# Interface chemistry of a minibinder for ribonuclease P protein

The target is the ribonuclease P protein component of Candidatus Schneideria nysicola.

Target sequence: MKKFKFAKKLRLLNSKHFSFVLQKYKKFYTQEIMILWRLNMLEYPRIGFLISKKIIKKSHERNRIKRLIREHFRINYLTLPNIDFIIIVKKNIVDLNNHTIKEQLEIIWRRCRQYHILSLD

Starting binder sequence: MDKEERELFQILAKQIDAPNSGPFSPETKKRLLEIFRENPELIDYLEDLEIEFDGPDGSDKGKQDYSLADFGITEEDIQEVLKEVENQ

Predicted structure:
């Protein structure tokens, strides 16, 4: 089983994948993170990012945040409904440690699981 | 706010789907500026976005940056909006 092949299918890969969500979405948020989501027609969820460089100015910090969120998603995706996610960072979260960011993600994943049946379009 | 936010993201979706489009129509620019007057915090969503794509076959790998200039919005336009908001 090849890791990068598996992870790639779990990502929004092109403009059409992003616009699919942006055109018609439901929203969850915490204080720092907003998620736009839409039920897909696949057998697995996918994740993508829209990150303002005005909110997180340094490239290495944007990459750290994306990597952290992708890894947490990869570990948890089997329990998630088949939805496409766009992660939007609302406030600069670079000062939060990884534990706190993971707690935010767990809140989001729990909310997505709770809406599984009710998320039919 | 949620209504204007959804409209903003629908406009962004159209720009994302049209990767070689020229400046936005005058009507779209006018509408974006109206949204920003009502919701100035939304300027941050469009000012300097980083979006990560892979191509359909994995050949086009990169981040795409979107700015307010991609919508035909100038620095002067933003200053006028911010000045109007300050005077409310």
């Amino acid at each position: 089983m090849k890791k990068f092949k598996f992870a790639k299918k779990l990502r929004l890969l092109n403009s059409k994948h992003f616009s699919f969500v942006l055109q018609k979405y439901k929203k969850f948020y915490t204080q720092e993170i907003m998620i736009l989501w839409r039920l897909n027609m696949l057998e697995y969820p996918r994740i993508g990012f829209l990150i303002s460089k005005k909110i997180i100015k340094k490239s290495h910090e944007r990459n750290r945040i994306k990597r952290l969120i992708r890894e947490h998603f990869r570990i948890n995706y089997l329990t998630l409904p088949n939805i496409d996610f766009i992660i939007i960072v609302k406030k600069n979260i670079v000062d939060l440690n990884n534990h706190t960011i993971k707690e935010q993600l767990e809140i989001i994943w729990r909310r997505c699981r709770q809406y599984h049946i009710l998320s039919l379009d | 706010m949620d209504k204007e936010e959804r409209e903003l993201f629908q406009i962004l979706a159209k720009q994302i789907d049209a990767p070689n489009s020229g400046p936005f129509s005058p009507e779209t620019k006018k509408r974006l500026l109206e949204i920003f007057r009502e919701n100035p915090e939304l300027i941050d969503y469009l000012e300097d976005l980083e979006i990560e794509f892979d191509g359909p076959d994995g050949s086009d790998k990169g981040k795409q940056d979107y700015s307010l200039a991609d919508f035909g919005i100038t620095e002067e336009d933003i200053q006028e909006v911010l000045k109007e908001v300050e005077n409310q």

All structures here are modelled, and every effect on binding is a prediction rather than a measurement.

## The first helix and the pairing strand

Round 1 introduces A13→G, D17→E and P56→E into the binder. In its first helix, A13 rests against target S19 and L22 and D17 hydrogen-bonds to target S19, while loop residue P56 makes no lasting contact. The predicted interaction is strengthened, and this variant becomes the baseline. The G13 backbone bonds to target S19, and E17 keeps its hydrogen bond while lying against target K16 and S19. A longer acid may suit that lysine, although no mutation is tested alone.

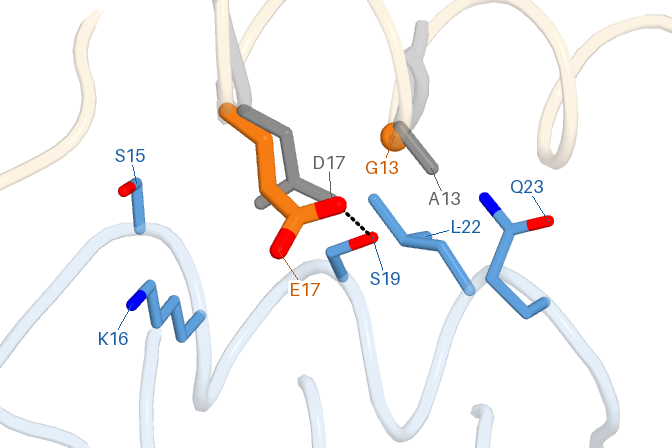
D17→E and A13→G near target K16, S19 and L22, with old side chains gray, new ones orange and target residues blue. These views use one predicted model apiece and draw its polar contacts as dashes; a bond that most other predictions lack is treated as absent in the text.

Round 2 combines E17→K, beside target K16, with D48→E, where the binder's first strand pairs with the backbone of target K53. Predicted engagement wanes sharply, and the baseline stands. No reliable bound arrangement emerges, but repulsion between the new lysine and target K16 is a plausible cause.

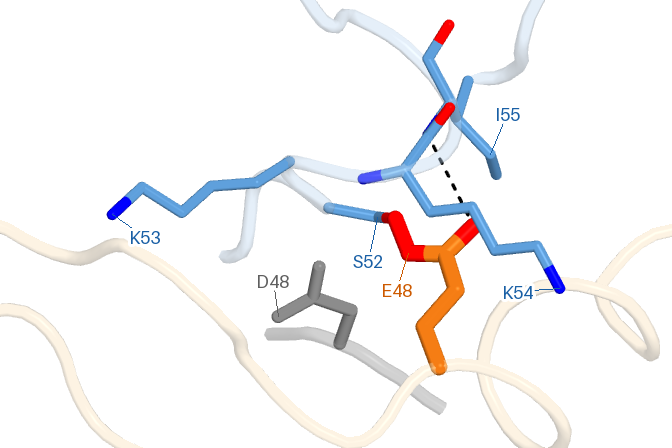
D48→E beside target S52, K53, K54 and I55.

Round 3 makes E52→Y and F53→Y. Strand residue E52 forms salt bridges with target K66 and R70, and F53, in the following loop, nestles against target L13, N14, S15 and F18. The variant is predicted to bind less tightly than the baseline and is set aside. Y53 keeps the same neighbours, whereas Y52 gains a backbone bond to target F49 but gives up the salt bridges. The lost charge may matter, as may the hydroxyl added to Y53.

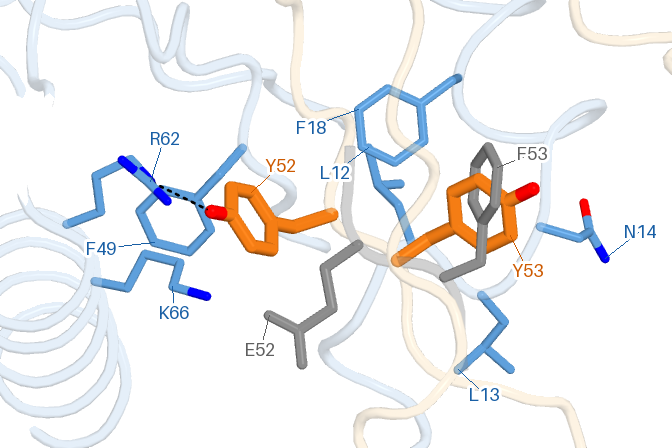
E52→Y and F53→Y among target L13, F18, F49 and K66.

Round 4 pairs E17→K, again beside target K16, with E50→Q. Strand residue E50 bonds to the backbone of target I51 and bridges to target R62 and K66. The modelled interaction is greatly weakened, and neither mutation is kept. There is no dependable complex to inspect, but both remove negative charge facing basic residues, which probably costs attraction.

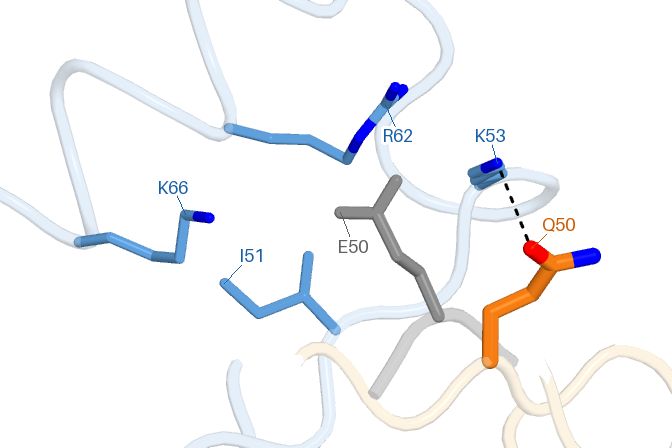
E50→Q near target I51, K53, R62 and K66.

## The strand and its flanking regions

Round 5 tests D44→E, F53→I and D60→E. D44, in the third helix, bridges to target K54, F53 covers the patch around target F18, and loop residue D60 touches target N14 and S15. Computed engagement persists almost unchanged, so the baseline stays. The longer acids lose those contacts, while I53 still meets target N14, S15 and F18, suggesting that a nonaromatic hydrophobe can serve here.

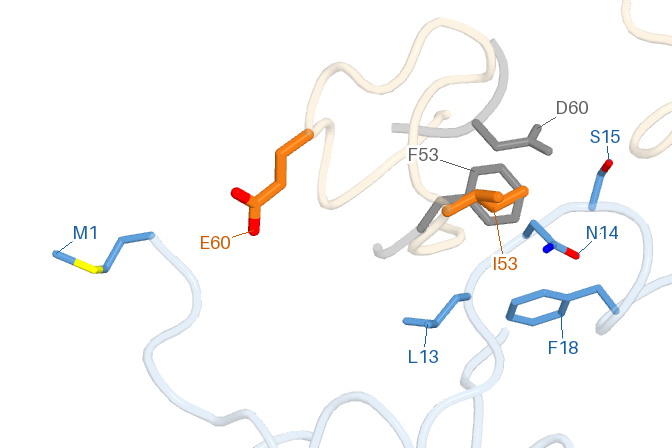
F53→I and D60→E near target L13, N14, S15 and F18.

Round 6 joins D48→E, opposite target K53, with D70→G, at a loop position without stable target contact. The variant is predicted to bind more tightly and becomes the baseline. E48 retains the backbone pairing and binder Y45 gains contact with target I55, while some contacts elsewhere lapse. These shifts do not clearly explain the gain, but tolerance of E48 points to K17 as the liability in round 2.

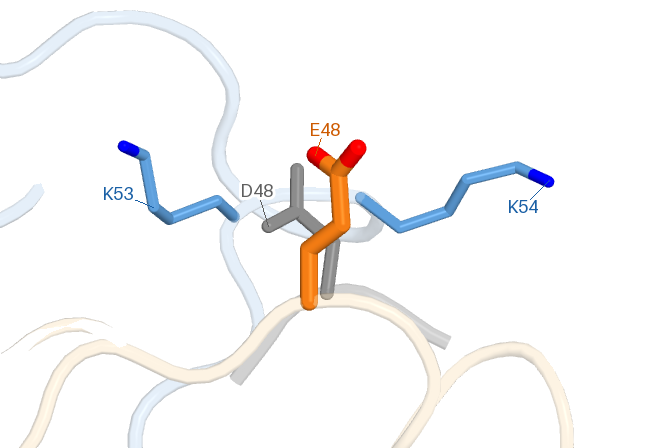
D48→E alongside target K53 and K54.

Round 7 makes R6→Q and I51→V. R6, in the first helix, lies on target Y25 and bonds to its backbone, while strand residue I51 touches target F18 and L50. The predicted interaction is preserved, and the baseline is retained. Q6 still lies on target Y25 but bonds to the backbone of target Q23, and V51 keeps its hydrophobic partners, so the smaller side chains appear sufficient.

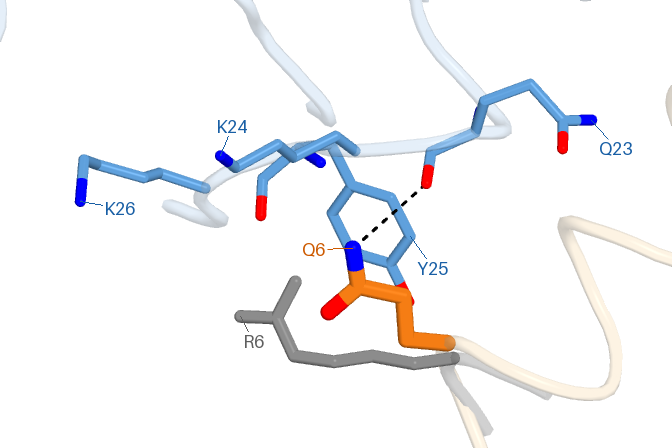
R6→Q beside target Q23, K24, Y25 and K26.

Round 8 combines L49→V, I51→V and D54→A. Both strand residues touch target L50, with binder I51 also reaching target F18; loop residue D54 bridges to target K8 and pairs with the backbone of target L13. Predicted engagement holds about level, and the mutations are not adopted. V49 touches target L50 and I51, V51 keeps only target F18, and A54 pairs with target L12. A new backbone bond from binder E52 to target F49 may offset the lost salt bridge.

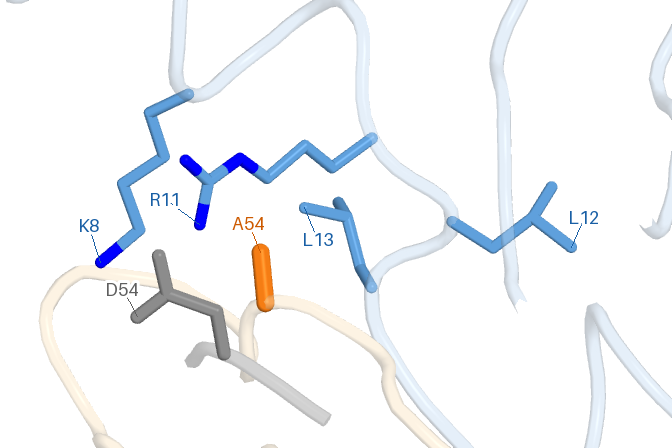
D54→A near target K8, R11, L12 and L13.

Round 9 exchanges acids through E52→D and D54→E, whose original side chains bridge to target K66 and R70 and to target K8, respectively. The variant is expected to bind about as tightly as the baseline, which stays. D52 keeps its salt bridges, and E54 turns to target R11 and R70. These flexible basic side chains seem to accommodate either acid length.

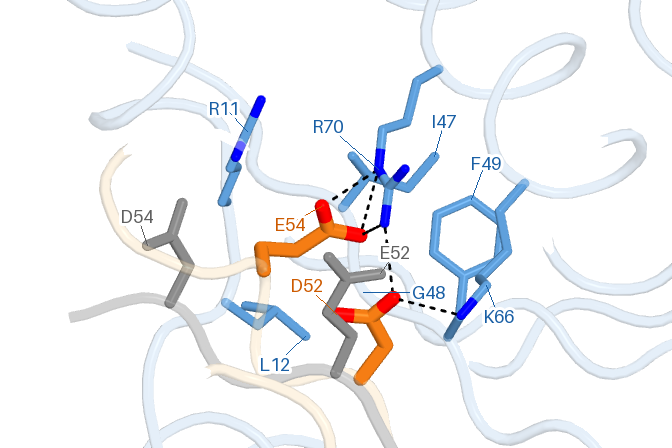
E52→D and D54→E among target R11, F49, K66 and R70.

Round 10 applies I51→T and F53→H to the binder residues that converge on target F18. The computed interaction is severely weakened, and the variant is discarded. The binder cannot be placed with confidence, possibly because greater polarity undermines this hydrophobic cluster.

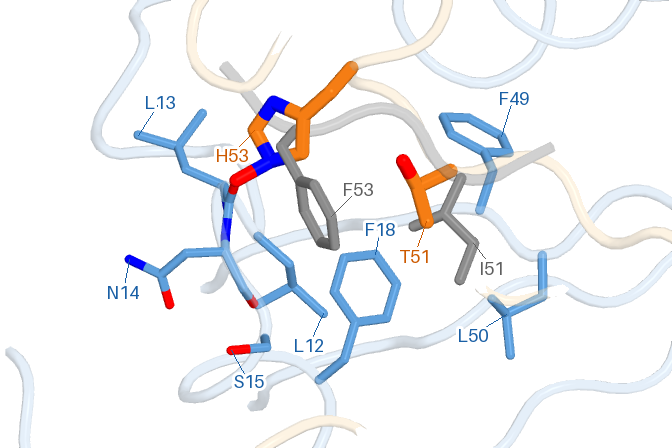
F53→H and I51→T around target L13, F18 and L50.

## The helical face and peripheral contacts

Round 11 introduces R6→V, at the contact with target Y25, and E17→S, where the glutamate touches target S15 and K16 and bonds to target S19. Modelled engagement is essentially unchanged, as is the baseline. V6 stays on target Y25 and S17 on target S15 and K16, without the former hydrogen bonds, which therefore seem dispensable.

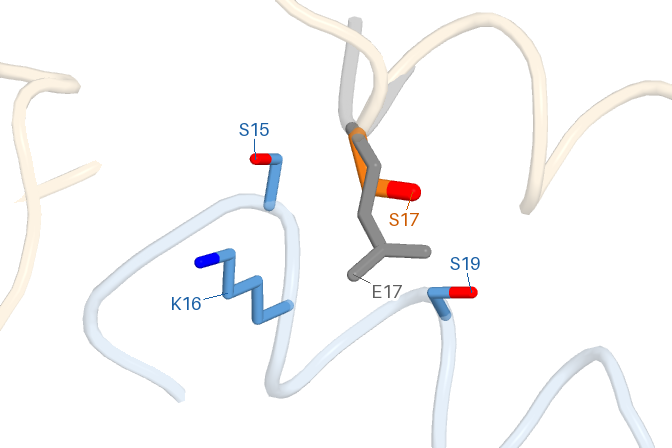
E17→S beside target S15, K16 and S19.

Round 12 couples the reversion E48→D, opposite target K53, with D57→I, at a loop position lacking a steady partner. Predicted affinity roughly matches the baseline, and neither mutation is carried forward. D48 keeps the backbone pairing, and I57 reaches target N63, K66, R67 and R70. The added contact brings no evident benefit, perhaps because this polar surface offers a hydrophobe little.

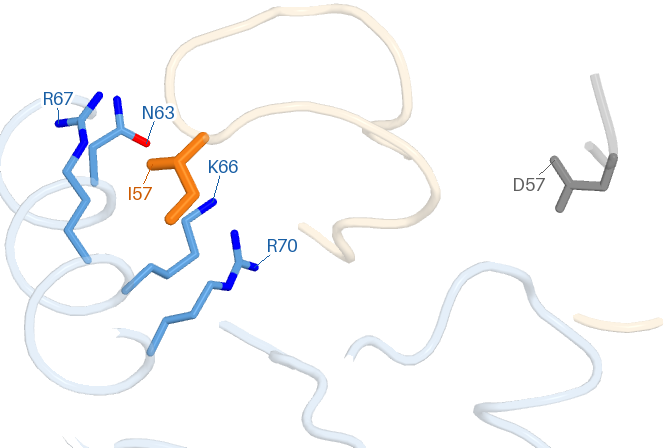
D57→I near target N63, K66, R67 and R70, with the old binder laid onto the new pose.

Round 13 makes I16→F and Y45→E. I16, in the first helix, only grazes target S15 and L22, whereas Y45, in the third, rests on target I55, I88 and K90. The predicted interaction is weakened, and the baseline stands. F16 spreads over target S15, F18, S19 and L22 as binder E17 loses its hold on target K16 and S19, and E45 retains only target I55. Crowding by the new ring or a charge beside hydrophobic residues could be responsible.

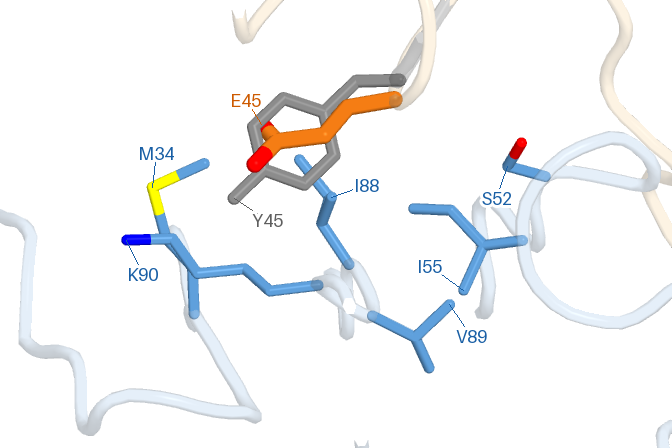
Y45→E among target M34, I55, I88 and K90.

Round 14 tests I51→L, D54→M and D65→Y. Binder I51 touches target F18 and L50, D54 bridges to target K8, and D65, in the second strand, bridges to target K53. Computed engagement wanes, and the variant is dropped. L51 keeps its partners, while M54 and Y65 lie against the lysines without salt bridges. Replacing both acids with bulky neutral groups may suit this basic surface poorly.

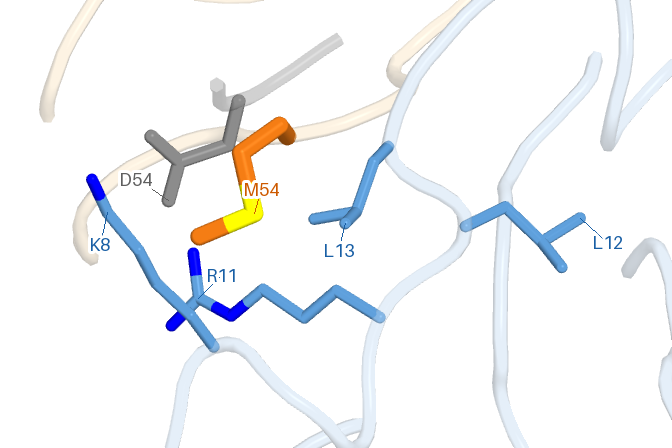
D54→M near target K8, R11, L12 and L13.

## The aromatic contacts and their polar surroundings

Round 15 combines F9→Y and F53→H. F9 projects from the first helix among target L22, Y25, L36 and I88, and F53 lies by target L13 and F18. The variant is predicted to bind far less tightly and is rejected. No trustworthy pose results; polar groups may be costly to bury at either site.

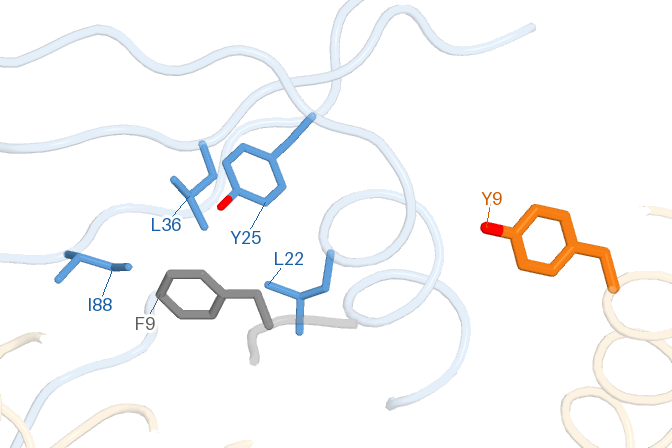
F9→Y among target L22, Y25, L36 and I88, with the variant laid onto the earlier design's pose.

Round 16 alters the same hydrophobic contacts with F9→S and F53→L. The modelled interaction is greatly weakened, leaving the baseline in place and no convincing complex. Since isoleucine is tolerated at binder position 53, loss of the F9 ring is the likelier cause, though it is not isolated.

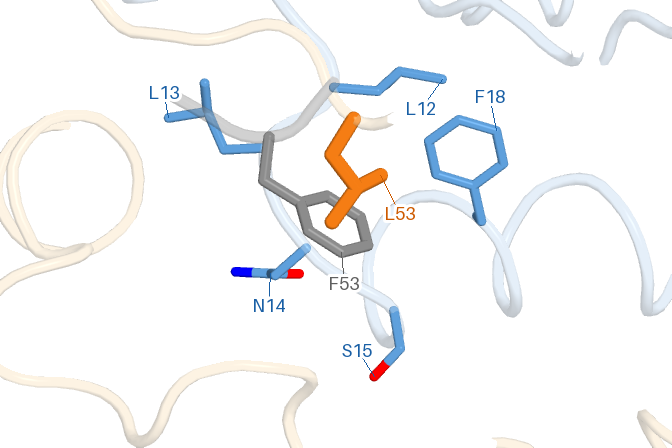
F53→L near target L12, L13, N14, S15 and F18.

Round 17 pairs R6→Q, at target Y25, with D65→Q, at the salt bridge to target K53. Predicted engagement intensifies, and the variant becomes the baseline. Q6 adds a hydrogen bond from its own backbone to target Y25, and Q65 hydrogen-bonds to target K53. Because R6→Q brings no gain alongside I51→V in round 7, Q65 or the combination may account for this one.

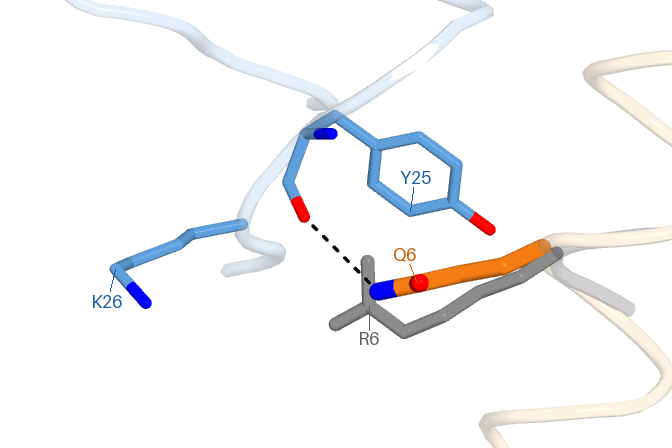
R6→Q beside target Y25 and K26.

Round 18 makes Y45→L and L46→M in the third helix. Y45 now touches target M34, I55, I88 and K90, and L46 skims target L50. The variant is expected to bind about as tightly as the baseline and is not adopted. L45 only brushes target S52, I55 and I88, and M46 has no stable partner, suggesting that the tyrosine's broad contact is not essential.

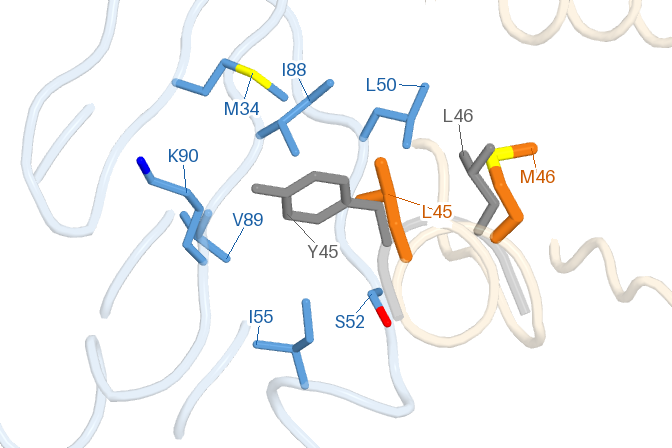
Y45→L and L46→M near target M34, L50, I55 and I88.

## The interface as a whole

The best design is that of round 17, predicted to bind far better than the start. It carries R6→Q, A13→G, D17→E, D48→E, P56→E, D65→Q and D70→G.

Final binder sequence: MDKEEQELFQILGKQIEAPNSGPFSPETKKRLLEIFRENPELIDYLEELEIEFDGEDGSDKGKQQYSLAGFGITEEDIQEVLKEVENQ

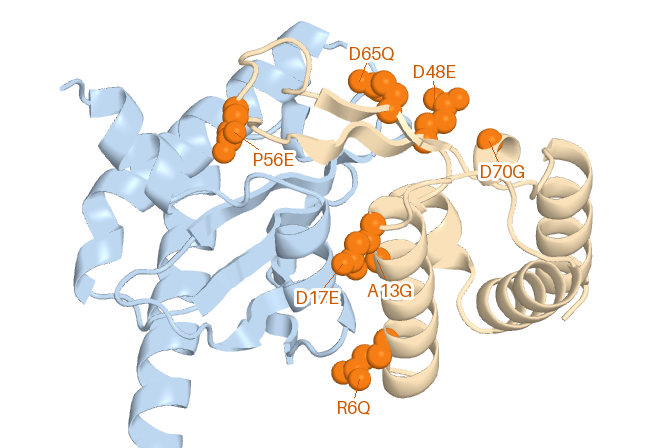
The final complex, with the target pale blue, the binder pale orange and side chains that differ from the start as orange spheres.

The predictions favor a binder with hydrophobic anchors: phenylalanine at position 9 against target L22, Y25, L36 and I88, and nonpolar residues at 51 and 53 around target F18. They also favor a strand paired with the backbone of target F49, I51 and K53, bearing acids at binder positions 50 and 52 for target R62, K66 and R70. At the binder's rim, glutamine suits positions 6 and 65 and glutamate suits 17, while 45 accepts tyrosine or leucine.

Although the mutations come in groups, the predictions argue against lysine at binder position 17, polar replacements at 9, 51 and 53, and removing the acids at 50 and 52. They likewise disfavor an acid at 45 together with a ring at 16, and bulky neutral residues at both 54 and 65.